# Fitting a nanobody to the loops of an Enterobacter epimerase

A site built mostly of loops mixes charged groups, exposed backbone and nonpolar side chains, and a binder must repay the cost of stripping water from whichever it covers. Here that problem is posed by a putative N-acetylmannosamine-6-phosphate 2-epimerase from Enterobacter sp.

Target sequence: MKTVLDVLKGKLIVSCQALENEPLHSPFIMSRMALAAAQGGAAAIRANSVVDIAAIKQQVSLPVIGIIKRDYPGSEVFITATLKEIDELMTVNPEIIALDATARPRPNGQTLESFVGQIRARYPSVLLMADIATLAEAKEAQALGFDCVGTTLYGYTAETQGHSLPENDCEFLRDVVAAVSIPVVAEGNVDTPERAARCLALGAHTVVVGGAITRPQQITTRFVAAIEAHSIDRA

Starting nanobody: EVQLVESGGGLVQPGRSLTLSCAASGSISEGSDSGWYRQAPGKQRELVAAIFIKATLYADSVKGRFTISRDNAKNSIYLQMNSLRPEDTALYYCARTPSPDSYRDYWGQGTQVTVSS

Co-folded model of the target and the binder:
């Protein structure tokens, strides 16, 4: 039987997210962004919040990787951090739920093992993606029965700050692919078509691209920065 | 980590002015997106004003009365609120996205603005 993960092999996932402090923060806009991504050949959408996922599912029939970003006092874990976010996501039936699977302290001192156990008890069939930052976390996610691992948080935690997925010919991605047998999702700083293709060639099961497709303010900033740097060099 | 602290809220009479400030600790890139949001009791949090590298954006309800500004040397943003009305009463939050490729924005704890006779 083919899973959603089998369908995604070698394909592009587009992350349609606009944080509340971004100009495109809107369920309507995210649904139109997802439609545009689908027309461009995306095989799935990664999305944040119940209202965005609901709007996206009304516009496209693609699989959705769902998250909820929510801050909890005393914890740096904010991606689908608790069973509350899981229960909320399940009201809109994402095909995959992604959650922070780092070793960082979780809300209320809950362990990742306990959290995964609660999810499996309540929703035994949901596909879980582990957003990780380290090789040890990827191995632990496999041991805990996650359906796939994503490099999403590499470079975005205190332990990994200063690093980027593309550095050293995607060395971190290659290490994760070698260390686990479950699908590896390349996500984070995959910001050119060539880089996305390289991640697949290096053994990623699928690739997620976000801001380089769906955040025109970031895309515009990159163009402006390149133009300004060229002007300085010529002066 | 980025920490944001709002100040300048208070109780004022209609028609008066207040200036809110939001100071950031930690590393914030000069081109980061920043904004002021507000939440009145029983209502959803709404955008009031946003400032980008080369643009500002205002909610229709505050255009012409409120002005957002940024001082990169003090790592701060401000909201000048003129001609205040009772419907401007809310908890006002500062929000900032530290860099263009950030996966997270940061929020202050809020400062109360109450406009009442």
């Amino acid at each position: 039987m083919k899973t959603v993960l089998d369908v995604l092999k070698g394909k592009l996932i587009v992350s349609c997210q606009a944080l509340e402090n971004e100009p495109l923060h809107s369920p309507f806009i995210m649904s139109r962004m997802a439609l545009a991504a689908a027309q461009g050949g995306a095989a799935a959408i990664r999305a944040n919040s119940v209202v965005d996922i609901a709007a996206i599912k009304q516009q496209v029939s693609l699989p959705v990787i769902g998250i909820i970003k929510r801050d909890y006092p005393g914890s740096e874990v904010f991606i689908t951090a608790t069973l509350k976010e899981i229960d909320e996501l399940m009201t809109v039936n994402p095909e995959i739920i992604a959650l922070d699977a780092t070793a960082r302290p979780r809300p209320n001192g809950q362990t990742l093992e306990s959290f995964v156990g609660q999810i499996r008890a309540r929703y035994p069939s949901v596909l879980l993606m582990a957003d990780i930052a380290t090789l040890a976390e990827a191995k632990e996610a496999q041991a805990l029965g996650f359906d796939c691992v994503g490099t999403t948080l590499y470079g975005y935690t205190a332990e990994t700050q200063g690093h980027s997925l593309p550095e050293n010919d995607c060395e971190f991605l290659r290490d994760v692919v070698a260390a686990v047998s479950i699908p590896v999702v390349a996500e984070g700083n995959v910001d050119t078509p060539e880089r996305a293709a390289r991640c697949l060639a290096l053994g990623a099961h699928t690739v997620v691209v976000g801001g380089a497709i769906t955040r025109p303010q970031q895309i515009t900033t990159r163009f402006v920065a390149a133009i300004e740097a060229h002007s300085i060099d010529r002066a | 980590e980025v920490q944001l602290v709002e100040s300048g809220g208070g109780l004022v009479q209609p028609g008066r002015s207040l200036t809110l400030s939001c100071a950031a600790s930690g590393s914030i890139s000069e081109g980061s997106d920043s904004g002021w949001y507000r939440q009145a009791p029983g209502k959803q949090r709404e955008l009031v004003a946003a400032i980008f590298i080369k643009a500002t954006l205002y909610a229709d309800s505050v255009k012409g009365r409120f002005t957002i500004s940024r001082d990169n040397a003090k790592n701060s943003i401000y909201l000048q609120m003129n001609s205040l009305r009772p419907e401007d009463t809310a908890l006002y939050y500062c929000a900032r996205t530290p860099s263009p490729d950030s996966y997270r924005d940061y929020w202050g704890q809020g400062t109360q603005v109450t406009v009442s006779s």

All structures and outcomes are computed predictions, unconfirmed by experiment. Numbering is sequential along each chain, not by an antibody scheme. Replacements are always in the binder, and each variant is compared with the parent sequence, the best design so far.

## Ser34Asn/Tyr103Ala

The starting nanobody has no reliable placement on the target, so neither Ser34 in CDR1 nor Tyr103 in CDR3 has assignable contacts. Replacing them leaves the predicted complex equally poor. The variant also lacks a dependable pose, and the parent sequence stays.

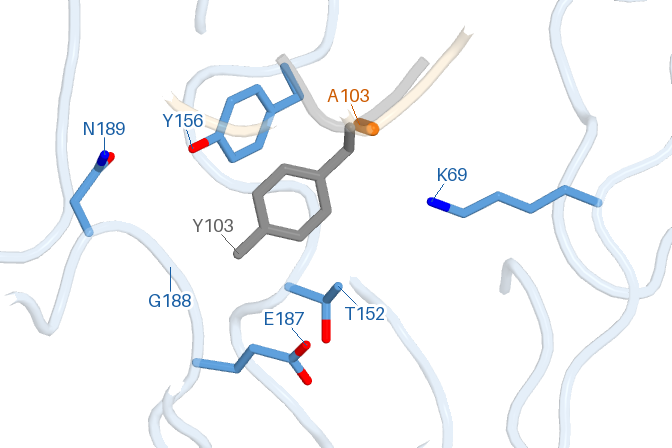
Tyr103Ala, with the old side chain gray, the new one orange, and target residues including Lys69, Tyr156 and Asn189 blue. In every panel, a dashed line is a polar contact in that particular model; the text goes by what most predictions agree on, which may be fewer bonds.

## Asp33Ser/Tyr103Glu/Asp105Leu

Asp33 in CDR1 and Tyr103 and Asp105 in CDR3 likewise begin without defined partners. This variant is predicted to associate more readily and becomes the parent sequence.

Ser33 hydrogen-bonds to target Asn21, and Leu105 rests against target Glu20 and Asn21. Glu103 forms salt bridges with target Lys69 and Arg215, plus a backbone hydrogen bond to that lysine. Pairing charges and removing an acid near target Glu20 may both help, but their shares cannot be separated.

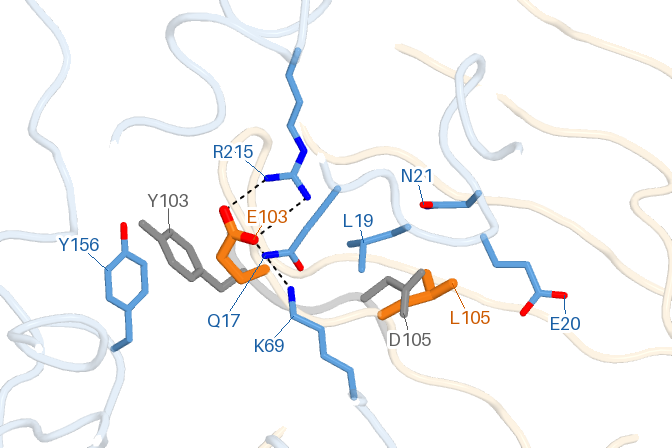
Tyr103Glu/Asp105Leu with target Glu20, Asn21, Lys69 and Arg215.

## Ser33Asn/Glu103Met

These replacements alter the serine bonded to target Asn21 and the glutamate paired with target Lys69 and Arg215. Together they help predicted binding and are carried forward.

Asn33 only grazes target Asn21. Met103 gives up the salt bridges, keeps the backbone bond and nestles against target Phe78, Leu153 and Tyr156. Binder Asp101 gains a hydrogen bond to target Tyr156, and it and binder Ser102 gain backbone bonds to target Arg215, while binder Tyr37 loses its bonds to target Glu20 and Asn21. A flexible nonpolar chain may suit this patch better than a carboxylate, which is costly to dehydrate.

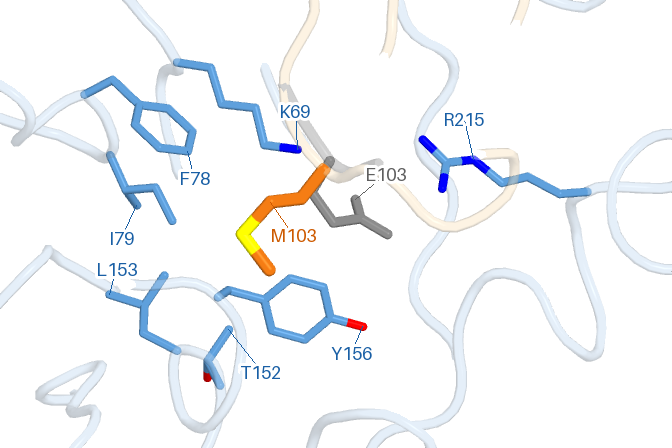
Glu103Met with target Lys69, Phe78, Leu153 and Tyr156.

## Gly31Asp/Pro98Leu/Asp101Phe

Gly31 in CDR1 and Pro98 in CDR3 make no persistent contact, whereas Asp101 in CDR3 bonds to target Tyr156 and Arg215. With these replacements the binder is expected to grip less well, and they are dropped.

Phe101 lies against target Gln218, Thr221 and Arg222, but the aspartate's bonds disappear, as does that of binder Ser102. Asp31 and Leu98 find no steady partner, though they could alter loop shape.

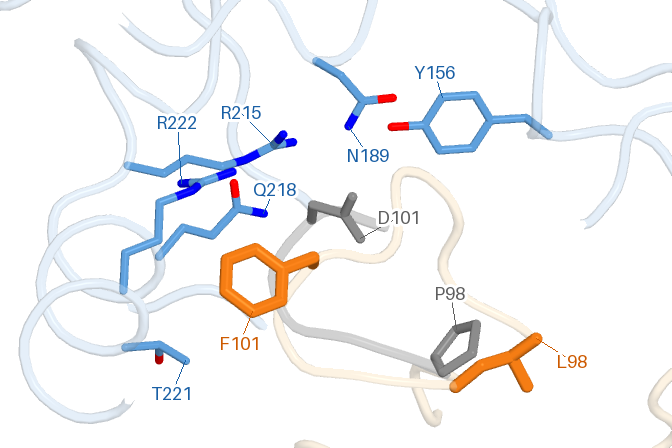
Pro98Leu/Asp101Phe with target Tyr156, Arg215, Gln218 and Thr221.

## Glu30Ser/Ile53Gly/Asp101Phe

The same aspartate is now replaced alongside Glu30 in CDR1 and Ile53 in CDR2, neither steadily engaged. The modelled complex is about as stable as before, and the parent sequence stays.

Phe101 repeats its exchange of hydrogen bonds for packing, and binder Pro100 gains a backbone bond to target Gln218. Phenylalanine thus seems tolerable in some settings, and the preceding loss may depend on its companions.

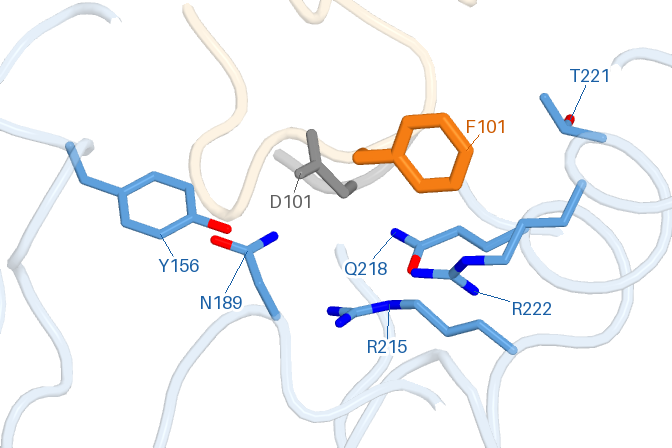
Asp101Phe with target Arg215, Gln218, Thr221 and Arg222.

## Ile53Gly/Lys54Arg/Leu57Arg

Among these CDR2 residues, Lys54 brushes target Glu228 and the others have no lasting contact. The variant is predicted to associate more readily and becomes the parent sequence. None of the new residues holds the target steadily, so the contacts do not explain the gain.

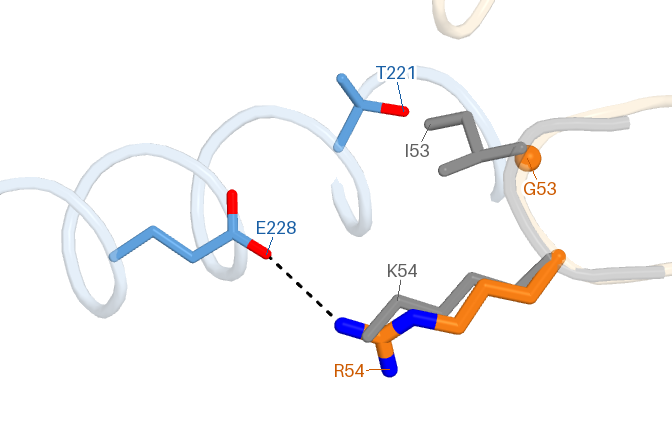
Ile53Gly/Lys54Arg with target Thr221 and Glu228.

## Asn33His/Asp101Gln/Leu105Tyr

In this parent, Asn33 packs against and hydrogen-bonds to target Asn21, Asp101 bonds to target Tyr156 and Arg215, and Leu105 covers target Leu19, Glu20 and Asn21. Replacing them greatly hinders predicted binding, and the variant is set aside. No reliable pose remains. Larger side chains may crowd the site, but none can be blamed individually.

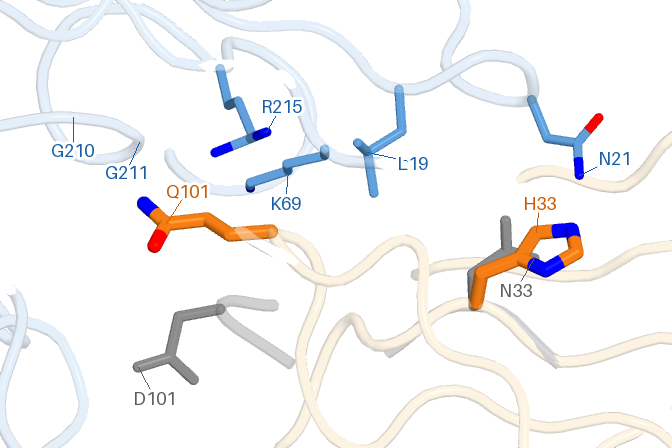
Asn33His/Asp101Gln with target Leu19, Asn21 and Arg215, the parent overlaid on the variant's pose.

## Asp101Pro/Arg104Thr/Leu105Ser

Asp101 and Leu105 change again, now with Arg104 in CDR3, which forms a salt bridge with target Asp71 and leans on target Phe78. The expected grip is far weaker, so the parent sequence stands. The variant cannot be placed with confidence, plausibly because it removes charge pairing and nonpolar surface while proline constrains the backbone.

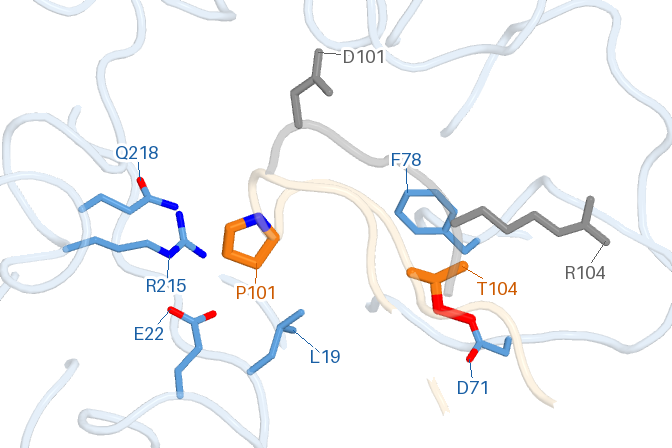
Asp101Pro/Arg104Thr with target Asp71, Phe78 and Arg215, the parent overlaid on the variant's pose.

## Arg57Tyr/Pro98Arg/Met103Glu

Arg57 and Pro98 lack steady partners, while Met103 sits against target Phe78, Leu153 and Tyr156. The replacements strongly destabilize the predicted complex and are not kept.

Tyr57 remains unengaged, and Arg98 skims target Gln161. Glu103 recovers its salt bridges to target Lys69 and Arg215, but binder Ser102 loses its backbone bond. Ion pairs apparently fail to repay the lost packing, although the other replacements may contribute.

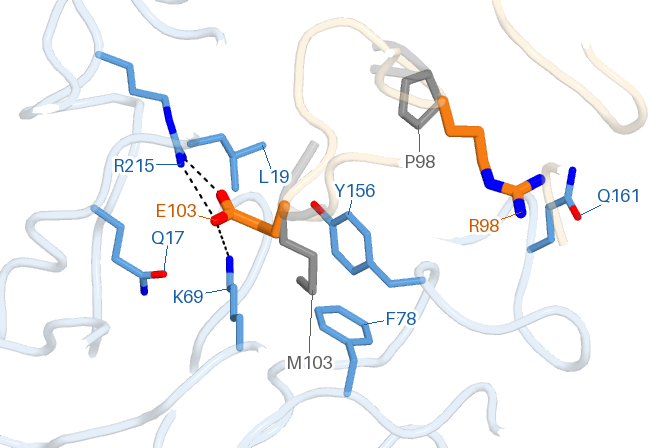
Pro98Arg/Met103Glu with target Lys69, Phe78, Gln161 and Arg215.

## Thr97Ile/Ser102Gln/Arg104Asn

Within CDR3, Thr97 lightly touches target Leu19 and Asn21, Ser102 makes a backbone bond to target Arg215, and Arg104 engages target Asp71 and Phe78. The variant is predicted to associate far less readily and is discarded. It has no trustworthy pose. Losing the arginine's reach and charge is one possible cause.

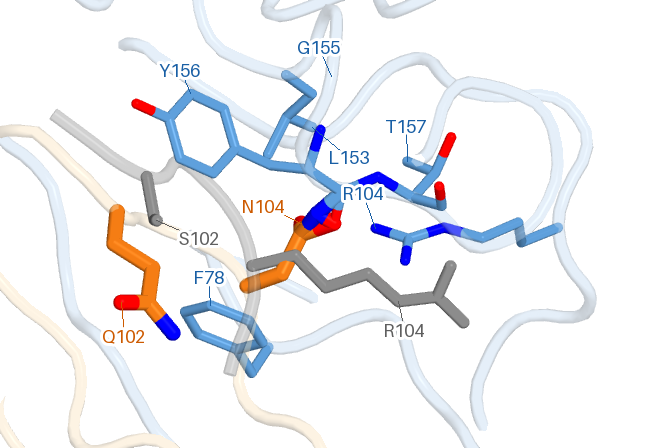
Ser102Gln/Arg104Asn with target Phe78, Leu153 and Tyr156, the parent overlaid on the variant's pose.

## Asn33Leu/Asp101Gln

Both old residues make hydrogen bonds, Asn33 to target Asn21 and Asp101 to target Tyr156 and Arg215. Their replacement severely hinders modelled binding, and the parent sequence is retained.

Leu33 keeps a backbone bond to target Asn21 and meets target Glu22, but its side chain cannot hydrogen-bond. Gln101 merely grazes target Tyr156 and Gln218, and binder Ser102 releases target Arg215. Precisely placed polar groups probably matter at one or both positions.

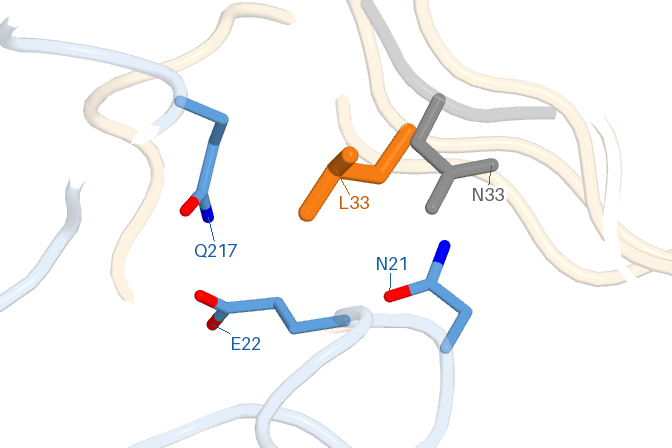
Asn33Leu with target Asn21, Glu22 and Gln217.

## Met103Leu/Arg104Trp

Met103 occupies the nonpolar patch around target Phe78, and Arg104 pairs with target Asp71. With these replacements the computed grip is far worse, and neither is kept. No credible pose emerges. Tryptophan cannot form the salt bridge, and branched leucine may fit less easily than methionine.

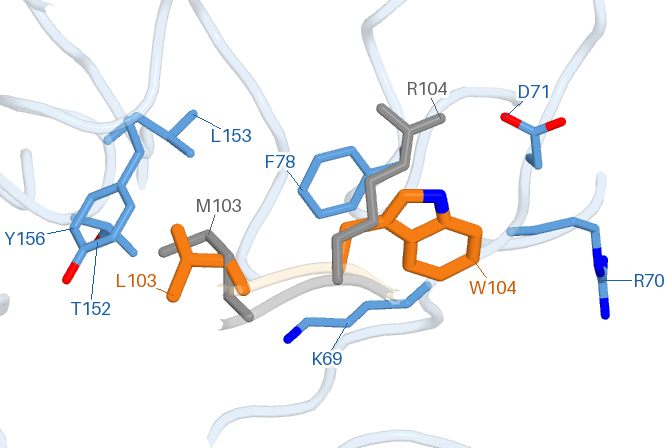
Met103Leu/Arg104Trp with target Asp71, Phe78, Leu153 and Tyr156.

## Asn33Thr/Arg104Asn

This pair replaces the asparagine bonded to target Asn21 and the arginine spanning target Asp71 and Phe78. It greatly destabilizes the modelled complex and is dropped. The binder's placement is again uncertain, which fits a need for Arg104, though Thr33 may also be costly.

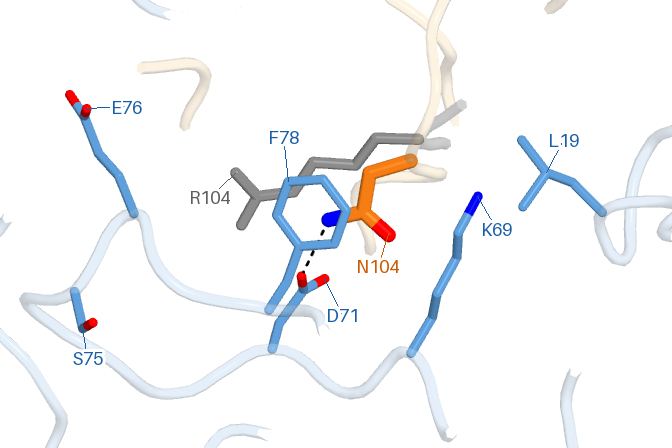
Arg104Asn with target Asp71, Ser75, Glu76 and Phe78.

## Glu30Ser/Ser99Asn/Met103Glu

Glu30 in CDR1 and Ser99 in CDR3 have no stable contacts, whereas Met103 touches target Phe78, Leu153 and Tyr156. The variant is predicted to associate less readily, and the parent sequence stays.

Ser30 and Asn99 remain unengaged. Glu103 again trades packing for salt bridges with target Lys69 and Arg215, supporting the inference that methionine suits this position better.

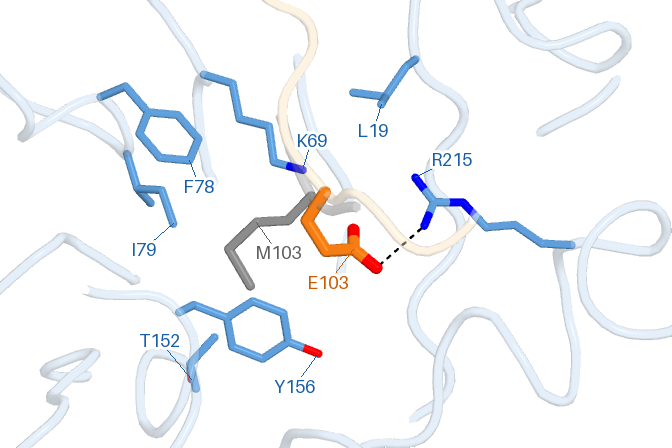
Met103Glu with target Lys69, Phe78, Tyr156 and Arg215.

## The resulting design and its interface

The best design overall carries Asp33Asn/Ile53Gly/Lys54Arg/Leu57Arg/Tyr103Met/Asp105Leu. It is predicted to bind far better than the start, with moderate confidence in its interface.

Final sequence: EVQLVESGGGLVQPGRSLTLSCAASGSISEGSNSGWYRQAPGKQRELVAAIFGRATRYADSVKGRFTISRDNAKNSIYLQMNSLRPEDTALYYCARTPSPDSMRLYWGQGTQVTVSS

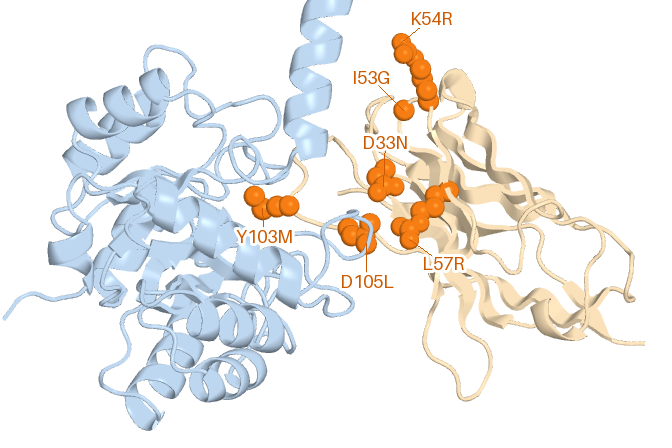
The whole final complex, with the target pale blue, the binder pale orange and side chains that differ from the start as orange spheres.

The predictions favor an interface carried by CDR3. Its core is a flexible nonpolar Met103 against target Phe78, Leu153 and Tyr156, a long cationic Arg104 reaching target Asp71, and an aliphatic Leu105 over target Leu19 to Asn21. Binder Asp101 and Ser102 add backbone bonds to target Arg215, and binder Pro100 rests on target Thr221. Outside CDR3, the binder's small polar Asn33 bonds to target Asn21, while its framework Arg45 pairs with target Glu20 and its Trp107 lies against the same residue.

The predictions disfavor replacing binder Arg104, trading Met103 for a charge, or exchanging Asn33 and Asp101 together. Because every variant combines replacements, these preferences remain inferences about individual positions.